Interviewer: The target is the bacterial non-specific DNA-binding protein Dps.

Target sequence: MTTKNLIGLDKVASEAISVELNKLLANYQVLYMNTRGYHWNIKGEQFFELHVKFEEIYTDLQTKVDELAERILTVGHTPDHSFSRYLEQSEIKEHIQAYRGKECVSGLVEGFSILVKHQRSILEMAGESNDEGTAALMGDYIREQEKLLWMLNAYLH

Starting binder: GREEVERLARKFERAVDRDPEEALRYFEEMLEVAERMGVDTKAVRLMFRINRRYGFSLRSALLSAARLLAALVRQ

Computed backbone of the complex, before any changes:
Amino acid sequence: MTTKNLIGLDKVASEAISVELNKLLANYQVLYMNTRGYHWNIKGEQFFELHVKFEEIYTDLQTKVDELAERILTVGHTPDHSFSRYLEQSEIKEHIQAYRGKECVSGLVEGFSILVKHQRSILEMAGESNDEGTAALMGDYIREQEKLLWMLNAYLH
Amino acid sequence: GREEVERLARKFERAVDRDPEEALRYFEEMLEVAERMGVDTKAVRLMFRINRRYGFSLRSALLSAARLLAALVRQ
């Protein structure tokens, strides 16, 4: 009882998961803003399809930001809600002044590669504590984003 | 105790961006103090190991592990 949280998970393990989910949340927020910048500022060849695709991508990122924040709450902790905290914690860097398709898509490949790496590490940690809910969430994101990475790479090559 | 961990955490935070190897030494001292206080640090050590195995920088792995350790000490 005293070692388990509301949803029956080990409290210490859930706090560890929340720390890593907050770091992931920070990365999502920076990538979200970068992708909005790509959508706003894209110029040149294939403008119409890239403009639409970037909007689809940041819309999906926005949905997942909420899902991550709510998972942090579900395991009993508080999601970070500060831009300065996001910038401190994120491995993904702000990407400004990207105006051409290859620059923007390369930025997305870099960003999603970081997300997939982090989500794999969280999935391993969740497995160590029988946190199947977090593991399933990470698995879904990984599968979707691996497919997206294949498509982004096909654009670049 | 708790105050010693907090003092070490401030030293850690000042070092982590400019000299992650120095920050690692403060983090190791924090672990030692926490263990003497009876804090179970297995999750902290696991988090650090997993981060490093997945290729996170020393700085990034230390930031996560120190955040968790500080939270456990406060309980």

All structures and outcomes here come from prediction, not measurement.

The first round changes the binder's arginine 67 to serine. What happens?

Designer: It is expected to hurt. Arg67, on helix 4, lies against target Val19 and forms a salt bridge with target Asp80. Serine keeps neither contact, probably because it is too short. The starting binder remains the working design.

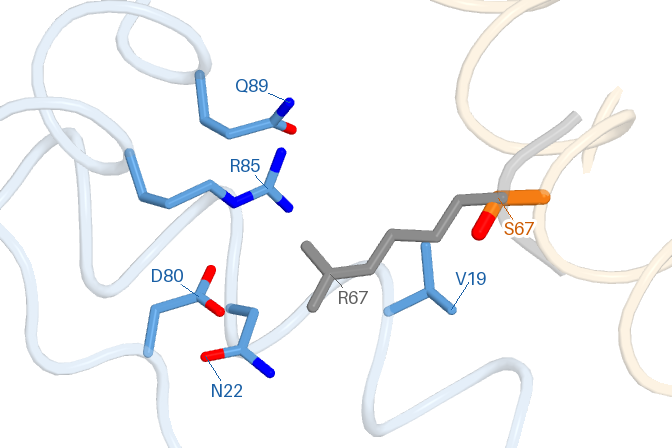
Arginine 67 to serine near target Val19 and Asp80, with the old side chain gray, the new one orange and target residues blue. Throughout, dashed lines are the polar contacts of just the one model drawn; the text follows the consensus of the predictions, so the two can differ.

Interviewer: What about arginine 67 to histidine, with glutamine 75 to arginine?

Designer: The modelled interaction gets weaker. Histidine holds target Val19 but loses Asp80, while binder Arg75 turns a hydrogen bond with target Glu15 into a salt bridge. The new bridge apparently fails to compensate, though the two effects cannot be separated.

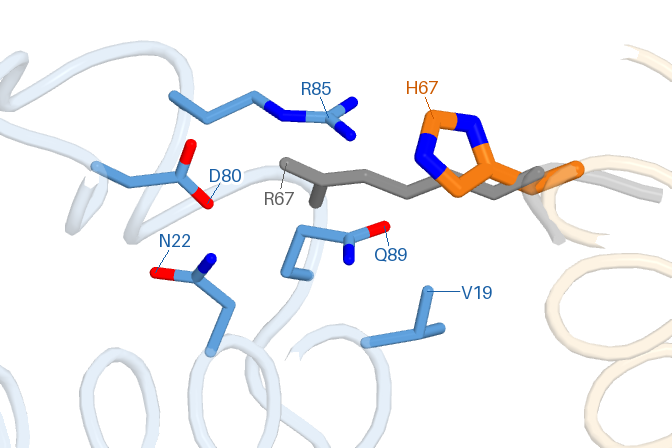
Arginine 67 to histidine, beside target Val19 and Asp80.

Interviewer: And leucine 24 to lysine?

Designer: Predicted binding is essentially unchanged. This position is on helix 2, where neither side chain makes lasting contact with Dps. Leucine stays.

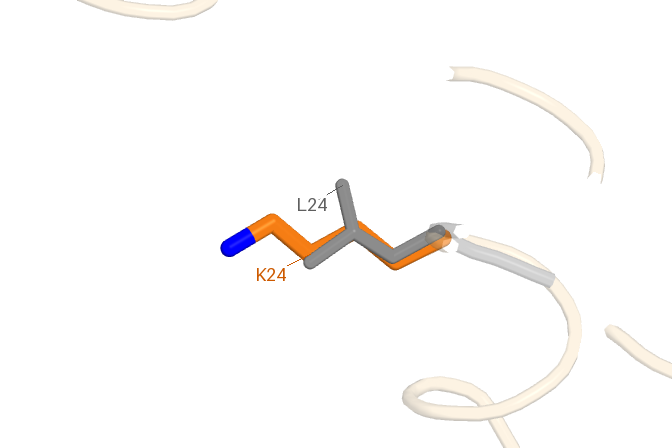
Leucine 24 to lysine, with no target residue near enough to draw.

Interviewer: How does serine 64 to isoleucine fare?

Designer: It is predicted to diminish binding. Ser64, on helix 4, hydrogen-bonds to target Glu20 and Lys23. Isoleucine merely rests against them, and binder Asn51 also loses its bond to that lysine. This charged pair seems to prefer a small hydroxyl group to hydrocarbon.

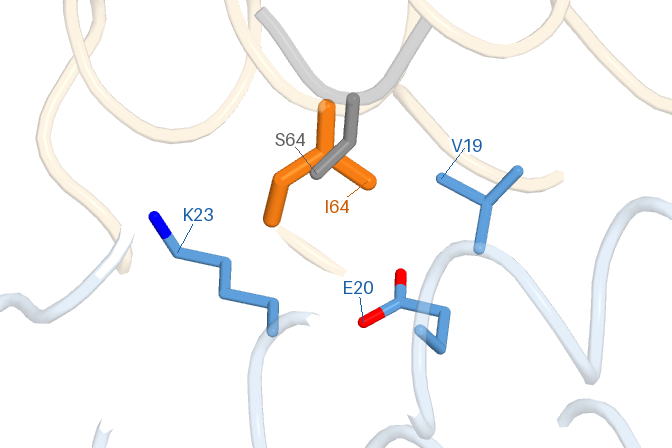
Serine 64 to isoleucine, with target Glu20 and Lys23.

Interviewer: Next is methionine 47 to leucine, with alanine 70 to leucine.

Designer: The pair is expected to help, and both enter the working design. On helix 3, Leu47 keeps target Glu20 and exchanges Ala16 and Val19 for Met125, a suitable nonpolar partner. Binder Tyr54 gains packing against target Glu124, and binder Arg67 against target Asn22. Leu70 has no stable target contact, but since the changes arrive together, neither gets sole credit.

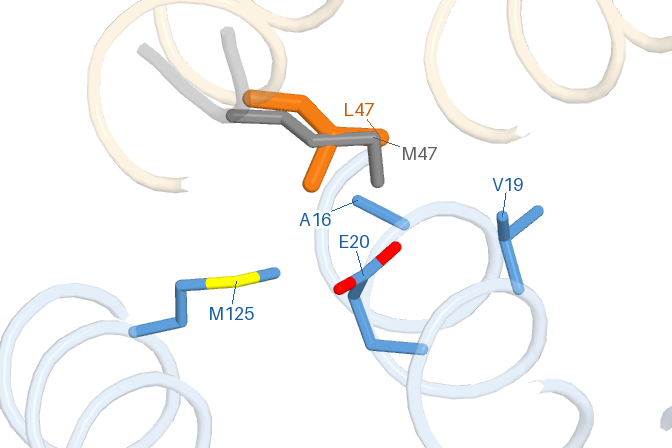
Methionine 47 to leucine, among target Ala16, Val19, Glu20 and Met125.

Interviewer: What follows from serine 64 to asparagine and arginine 67 to glutamine?

Designer: The modelled interaction gets much weaker. The binder shifts, and both new residues hydrogen-bond with target Lys23. The bridge to target Asp80 disappears, as do the bonds from binder positions 51 and 64 to target Glu20. Being polar is apparently not enough to preserve this network.

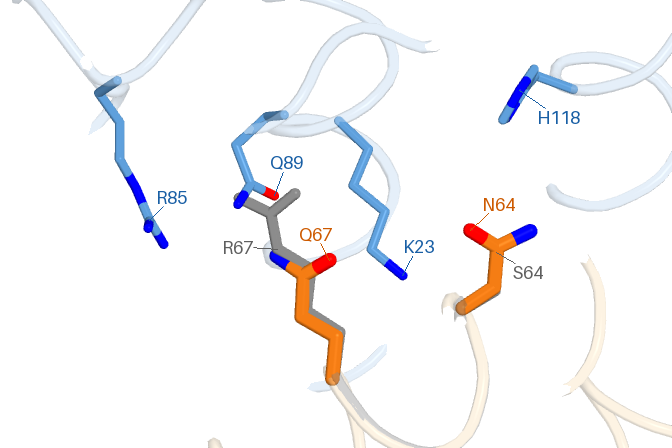
Serine 64 to asparagine and arginine 67 to glutamine near target Lys23 and Gln89, with the old binder overlaid on the new pose.

Interviewer: And phenylalanine 56 to tyrosine?

Designer: That is expected to hurt badly. Phe56, in the loop between helices 3 and 4, nestles against target Glu91, Lys117 and His118. Tyrosine keeps only the histidine and picks up target Lys23, suggesting that the added hydroxyl fits this site poorly.

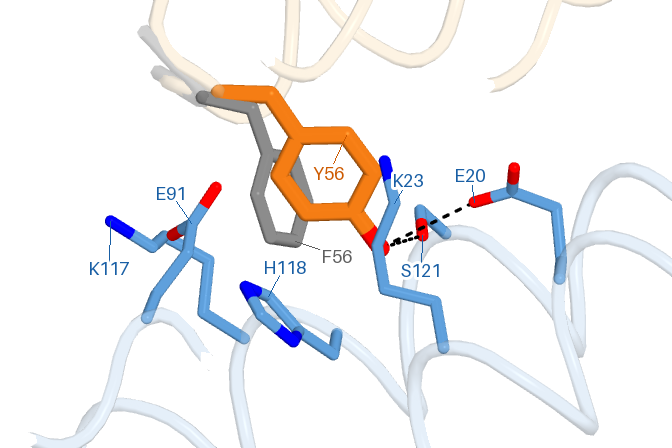
Phenylalanine 56 to tyrosine, with target Lys23, Glu91, Lys117 and His118.

Interviewer: What about phenylalanine 56 to glycine, plus arginine 67 to glutamine?

Designer: Predicted binding falls sharply. No reliable bound arrangement emerges, so new contacts cannot be read. Removing both the ring and the positive charge plausibly costs the binder two anchors.

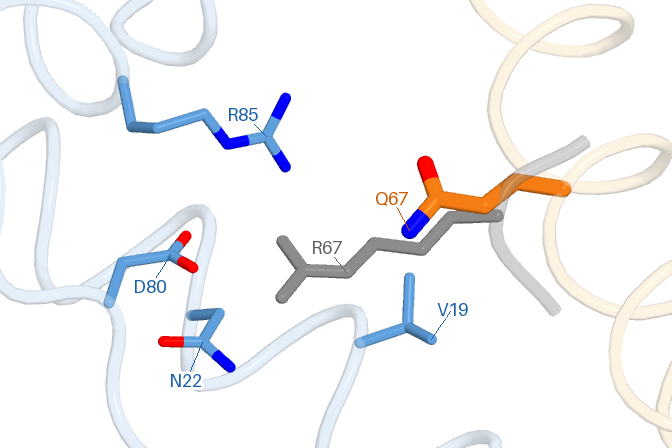
Arginine 67 to glutamine, near target Val19, Asn22 and Asp80.

Interviewer: And phenylalanine 56 to glutamate, alone?

Designer: This is predicted to diminish binding greatly, and the binder's placement is again uncertain. Glutamate might seem a partner for target Lys117, but it lacks the ring's broad surface and may repel target Glu91.

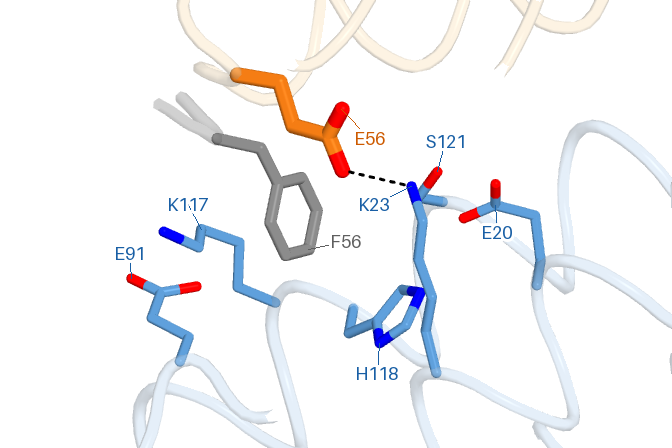
Phenylalanine 56 to glutamate, beside target Glu91, Lys117 and His118.

Interviewer: How about leucine 47 to tyrosine?

Designer: The modelled interaction becomes far weaker. Tyrosine keeps target Met125 but trades Glu20 for Ala16. Farther away, binder Arg67 loses target Asn22, and binder Gln75 its bond to target Glu15. The bulky ring may disturb how the helices sit, and leucine is retained.

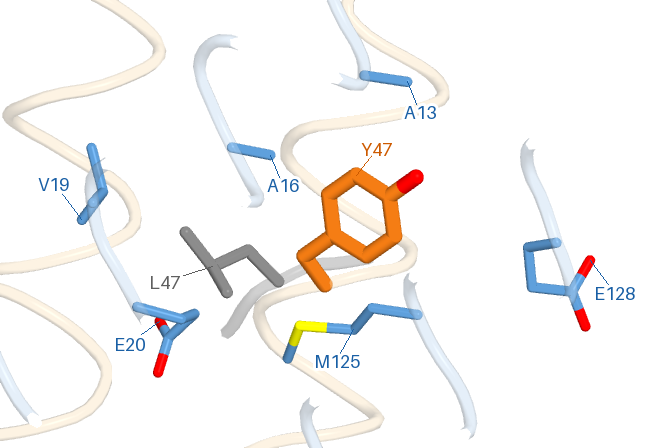
Leucine 47 to tyrosine, among target Ala16, Glu20 and Met125.

Interviewer: What does arginine 67 to phenylalanine do?

Designer: It is expected to hurt a great deal. The ring touches target Val19 but gives up Asn22 and the Asp80 bridge, and binder Arg59 loses a hydrogen bond to the backbone of target Glu88. Bulk seems no substitute for a long, charged side chain.

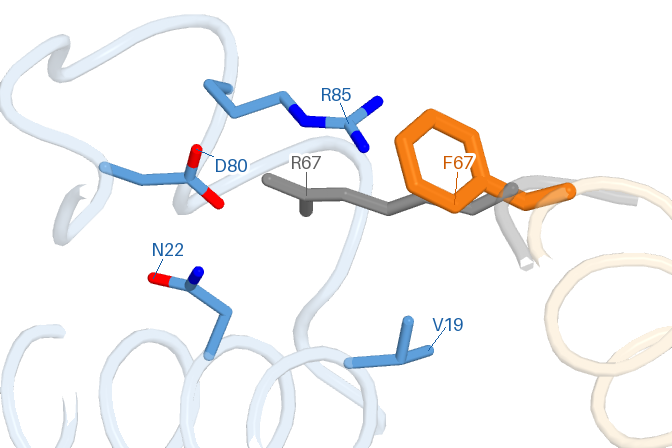
Arginine 67 to phenylalanine, with target Val19, Asn22 and Asp80.

Interviewer: And isoleucine 50 to arginine?

Designer: This is predicted to boost binding, and Arg50 joins the working design. Isoleucine, on helix 3, contacts only target Met125. Arginine preserves that and adds salt bridges to target Glu124 and Glu128. Its hydrocarbon stem likely does isoleucine's job while its charged tip reaches the acidic patch.

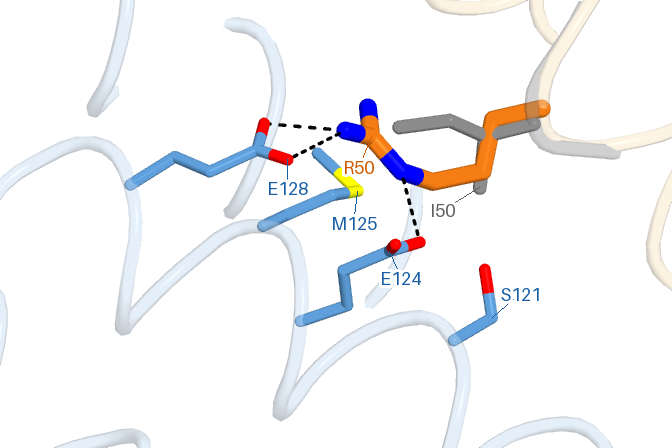
Isoleucine 50 to arginine, beside target Glu124, Met125 and Glu128.

Interviewer: The next round pairs arginine 67 to alanine with leucine 68 to glutamine.

Designer: Modelled binding drops steeply, with no dependable placement on Dps. Alanine cannot form the bridge to target Asp80, and glutamine puts a polar group where leucine lies against target Glu15 and Ala16. Either could loosen helix 4.

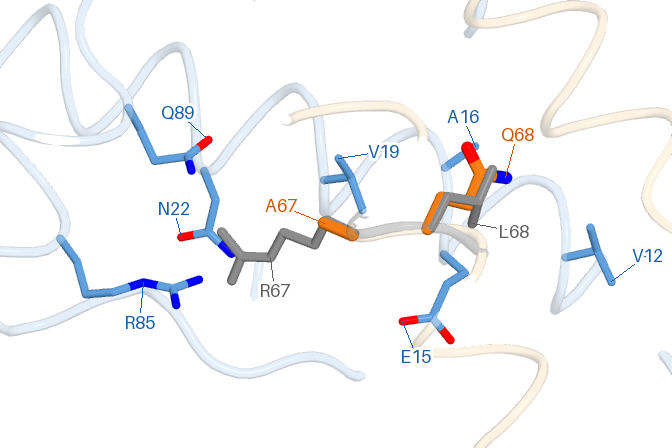
Arginine 67 to alanine and leucine 68 to glutamine, overlaid on the earlier pose near target Glu15, Ala16 and Val19.

Interviewer: What about leucine 47 to methionine, with serine 57 to alanine?

Designer: The modelled interaction holds about level, so neither is adopted. Methionine regains target Ala16 and Val19 in place of Met125, while binder Arg50 loses its bridge to target Glu124. Loop position 57 only grazes target Glu91 either way. Gains and losses may cancel.

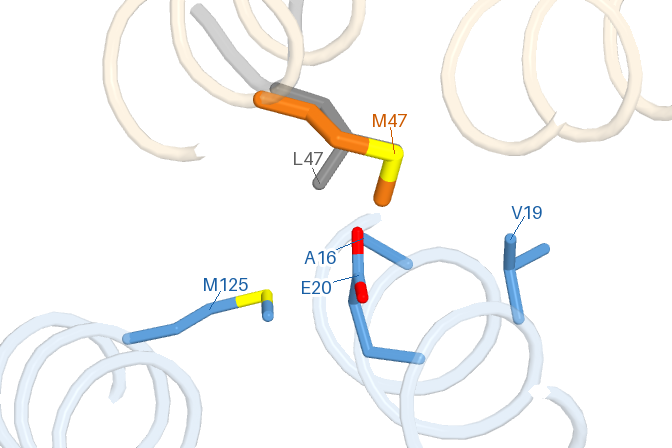
Leucine 47 to methionine, with target Ala16, Val19, Glu20 and Met125.

Interviewer: How does phenylalanine 56 to tyrosine fare with binder Arg50 present?

Designer: It is expected to hurt, though by less than before. Tyrosine now keeps target Glu91, Lys117 and His118, adds Lys23, and hydrogen-bonds to the histidine. These contacts do not explain the decline.

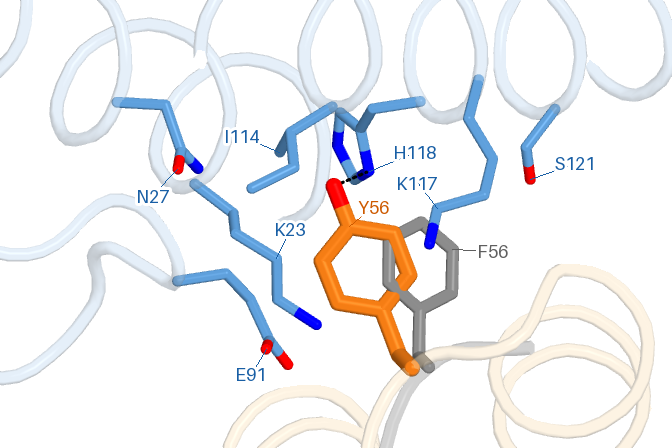
Phenylalanine 56 to tyrosine, among target Lys23, Glu91, Lys117 and His118.

Interviewer: And phenylalanine 56 to arginine, with serine 60 to alanine?

Designer: Together they are predicted to diminish binding severely, leaving no trustworthy pose. The ring is gone, as is the helix 4 hydroxyl that bonds to target Lys23. Arginine may also be repelled by target Lys117.

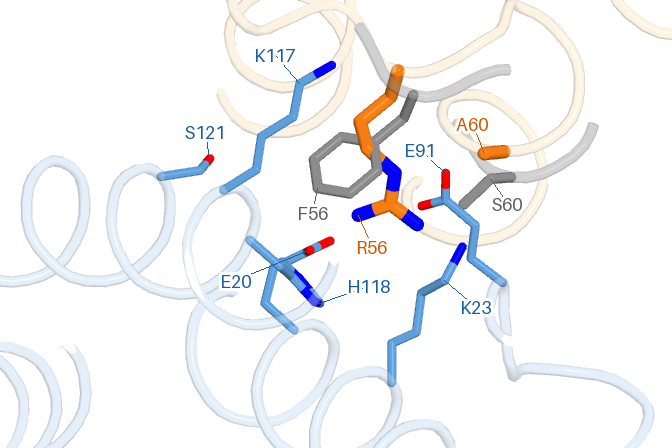
Phenylalanine 56 to arginine and serine 60 to alanine, near target Lys23, Glu91 and Lys117.

Interviewer: What comes of arginine 67 to isoleucine and leucine 72 to valine?

Designer: The modelled interaction weakens. Isoleucine retains target Val19 without Asn22 or Asp80, and the shorter valine no longer reaches target Val12. Both losses along helix 4 may contribute.

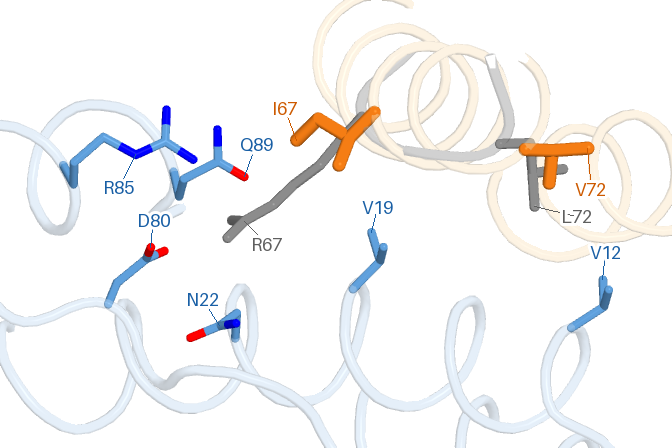
Arginine 67 to isoleucine and leucine 72 to valine, with target Val12, Val19 and Asp80.

Interviewer: And serine 60 to alanine, with leucine 68 to phenylalanine?

Designer: That combination is expected to hurt. Ala60 has only a backbone hydrogen bond with target Lys23. Phe68 keeps target Glu15 and Ala16 and reaches Val12, but binder Leu72 loses that same valine, so the larger ring may simply displace a neighbor.

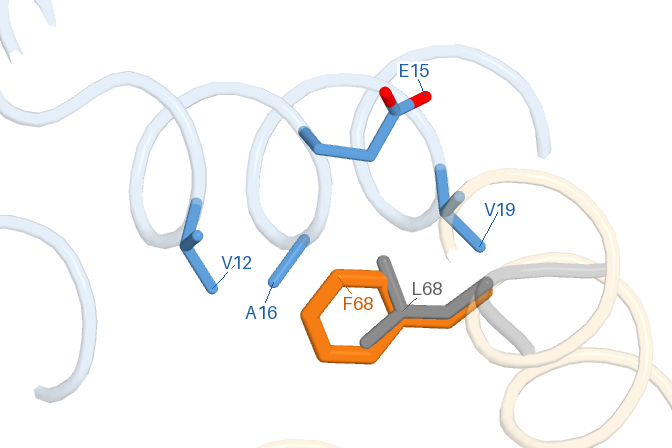
Leucine 68 to phenylalanine, beside target Val12, Glu15 and Ala16.

Interviewer: Which design is best overall?

Designer: The one carrying methionine 47 to leucine, isoleucine 50 to arginine and alanine 70 to leucine. Its predicted binding is far stronger than the starting binder's, and its interface is modelled with confidence.

Final sequence: GREEVERLARKFERAVDRDPEEALRYFEEMLEVAERMGVDTKAVRLLFRRNRRYGFSLRSALLSAARLLLALVRQ

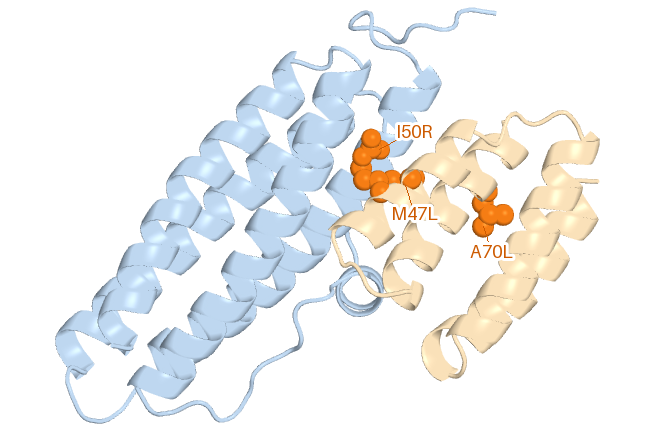
The final complex, with Dps pale blue, the binder pale orange and side chains that differ from the start as orange spheres.

Interviewer: So what does this target want from a binder?

Designer: The predictions favor an interface built on helices 3 and 4 and their connecting loop. They favor phenylalanine at binder position 56, against target Glu91, Lys117 and His118, and arginines that combine packing with charge pairing: position 67 with target Val19 and Asp80, and position 50 with target Met125, Glu124 and Glu128.

Around these, the favored binder keeps Asn51, Ser60 and Ser64 as polar partners for the target's Glu20 and Lys23 patch, leucine or perhaps methionine at 47, and leucines at 68 and 72. The evidence for positions 60, 68 and 72 comes only from paired changes, and 51 is never varied.

The predictions argue against replacing binder Phe56, even with tyrosine, or giving up Arg67, and against tyrosine at 47 or isoleucine at 64.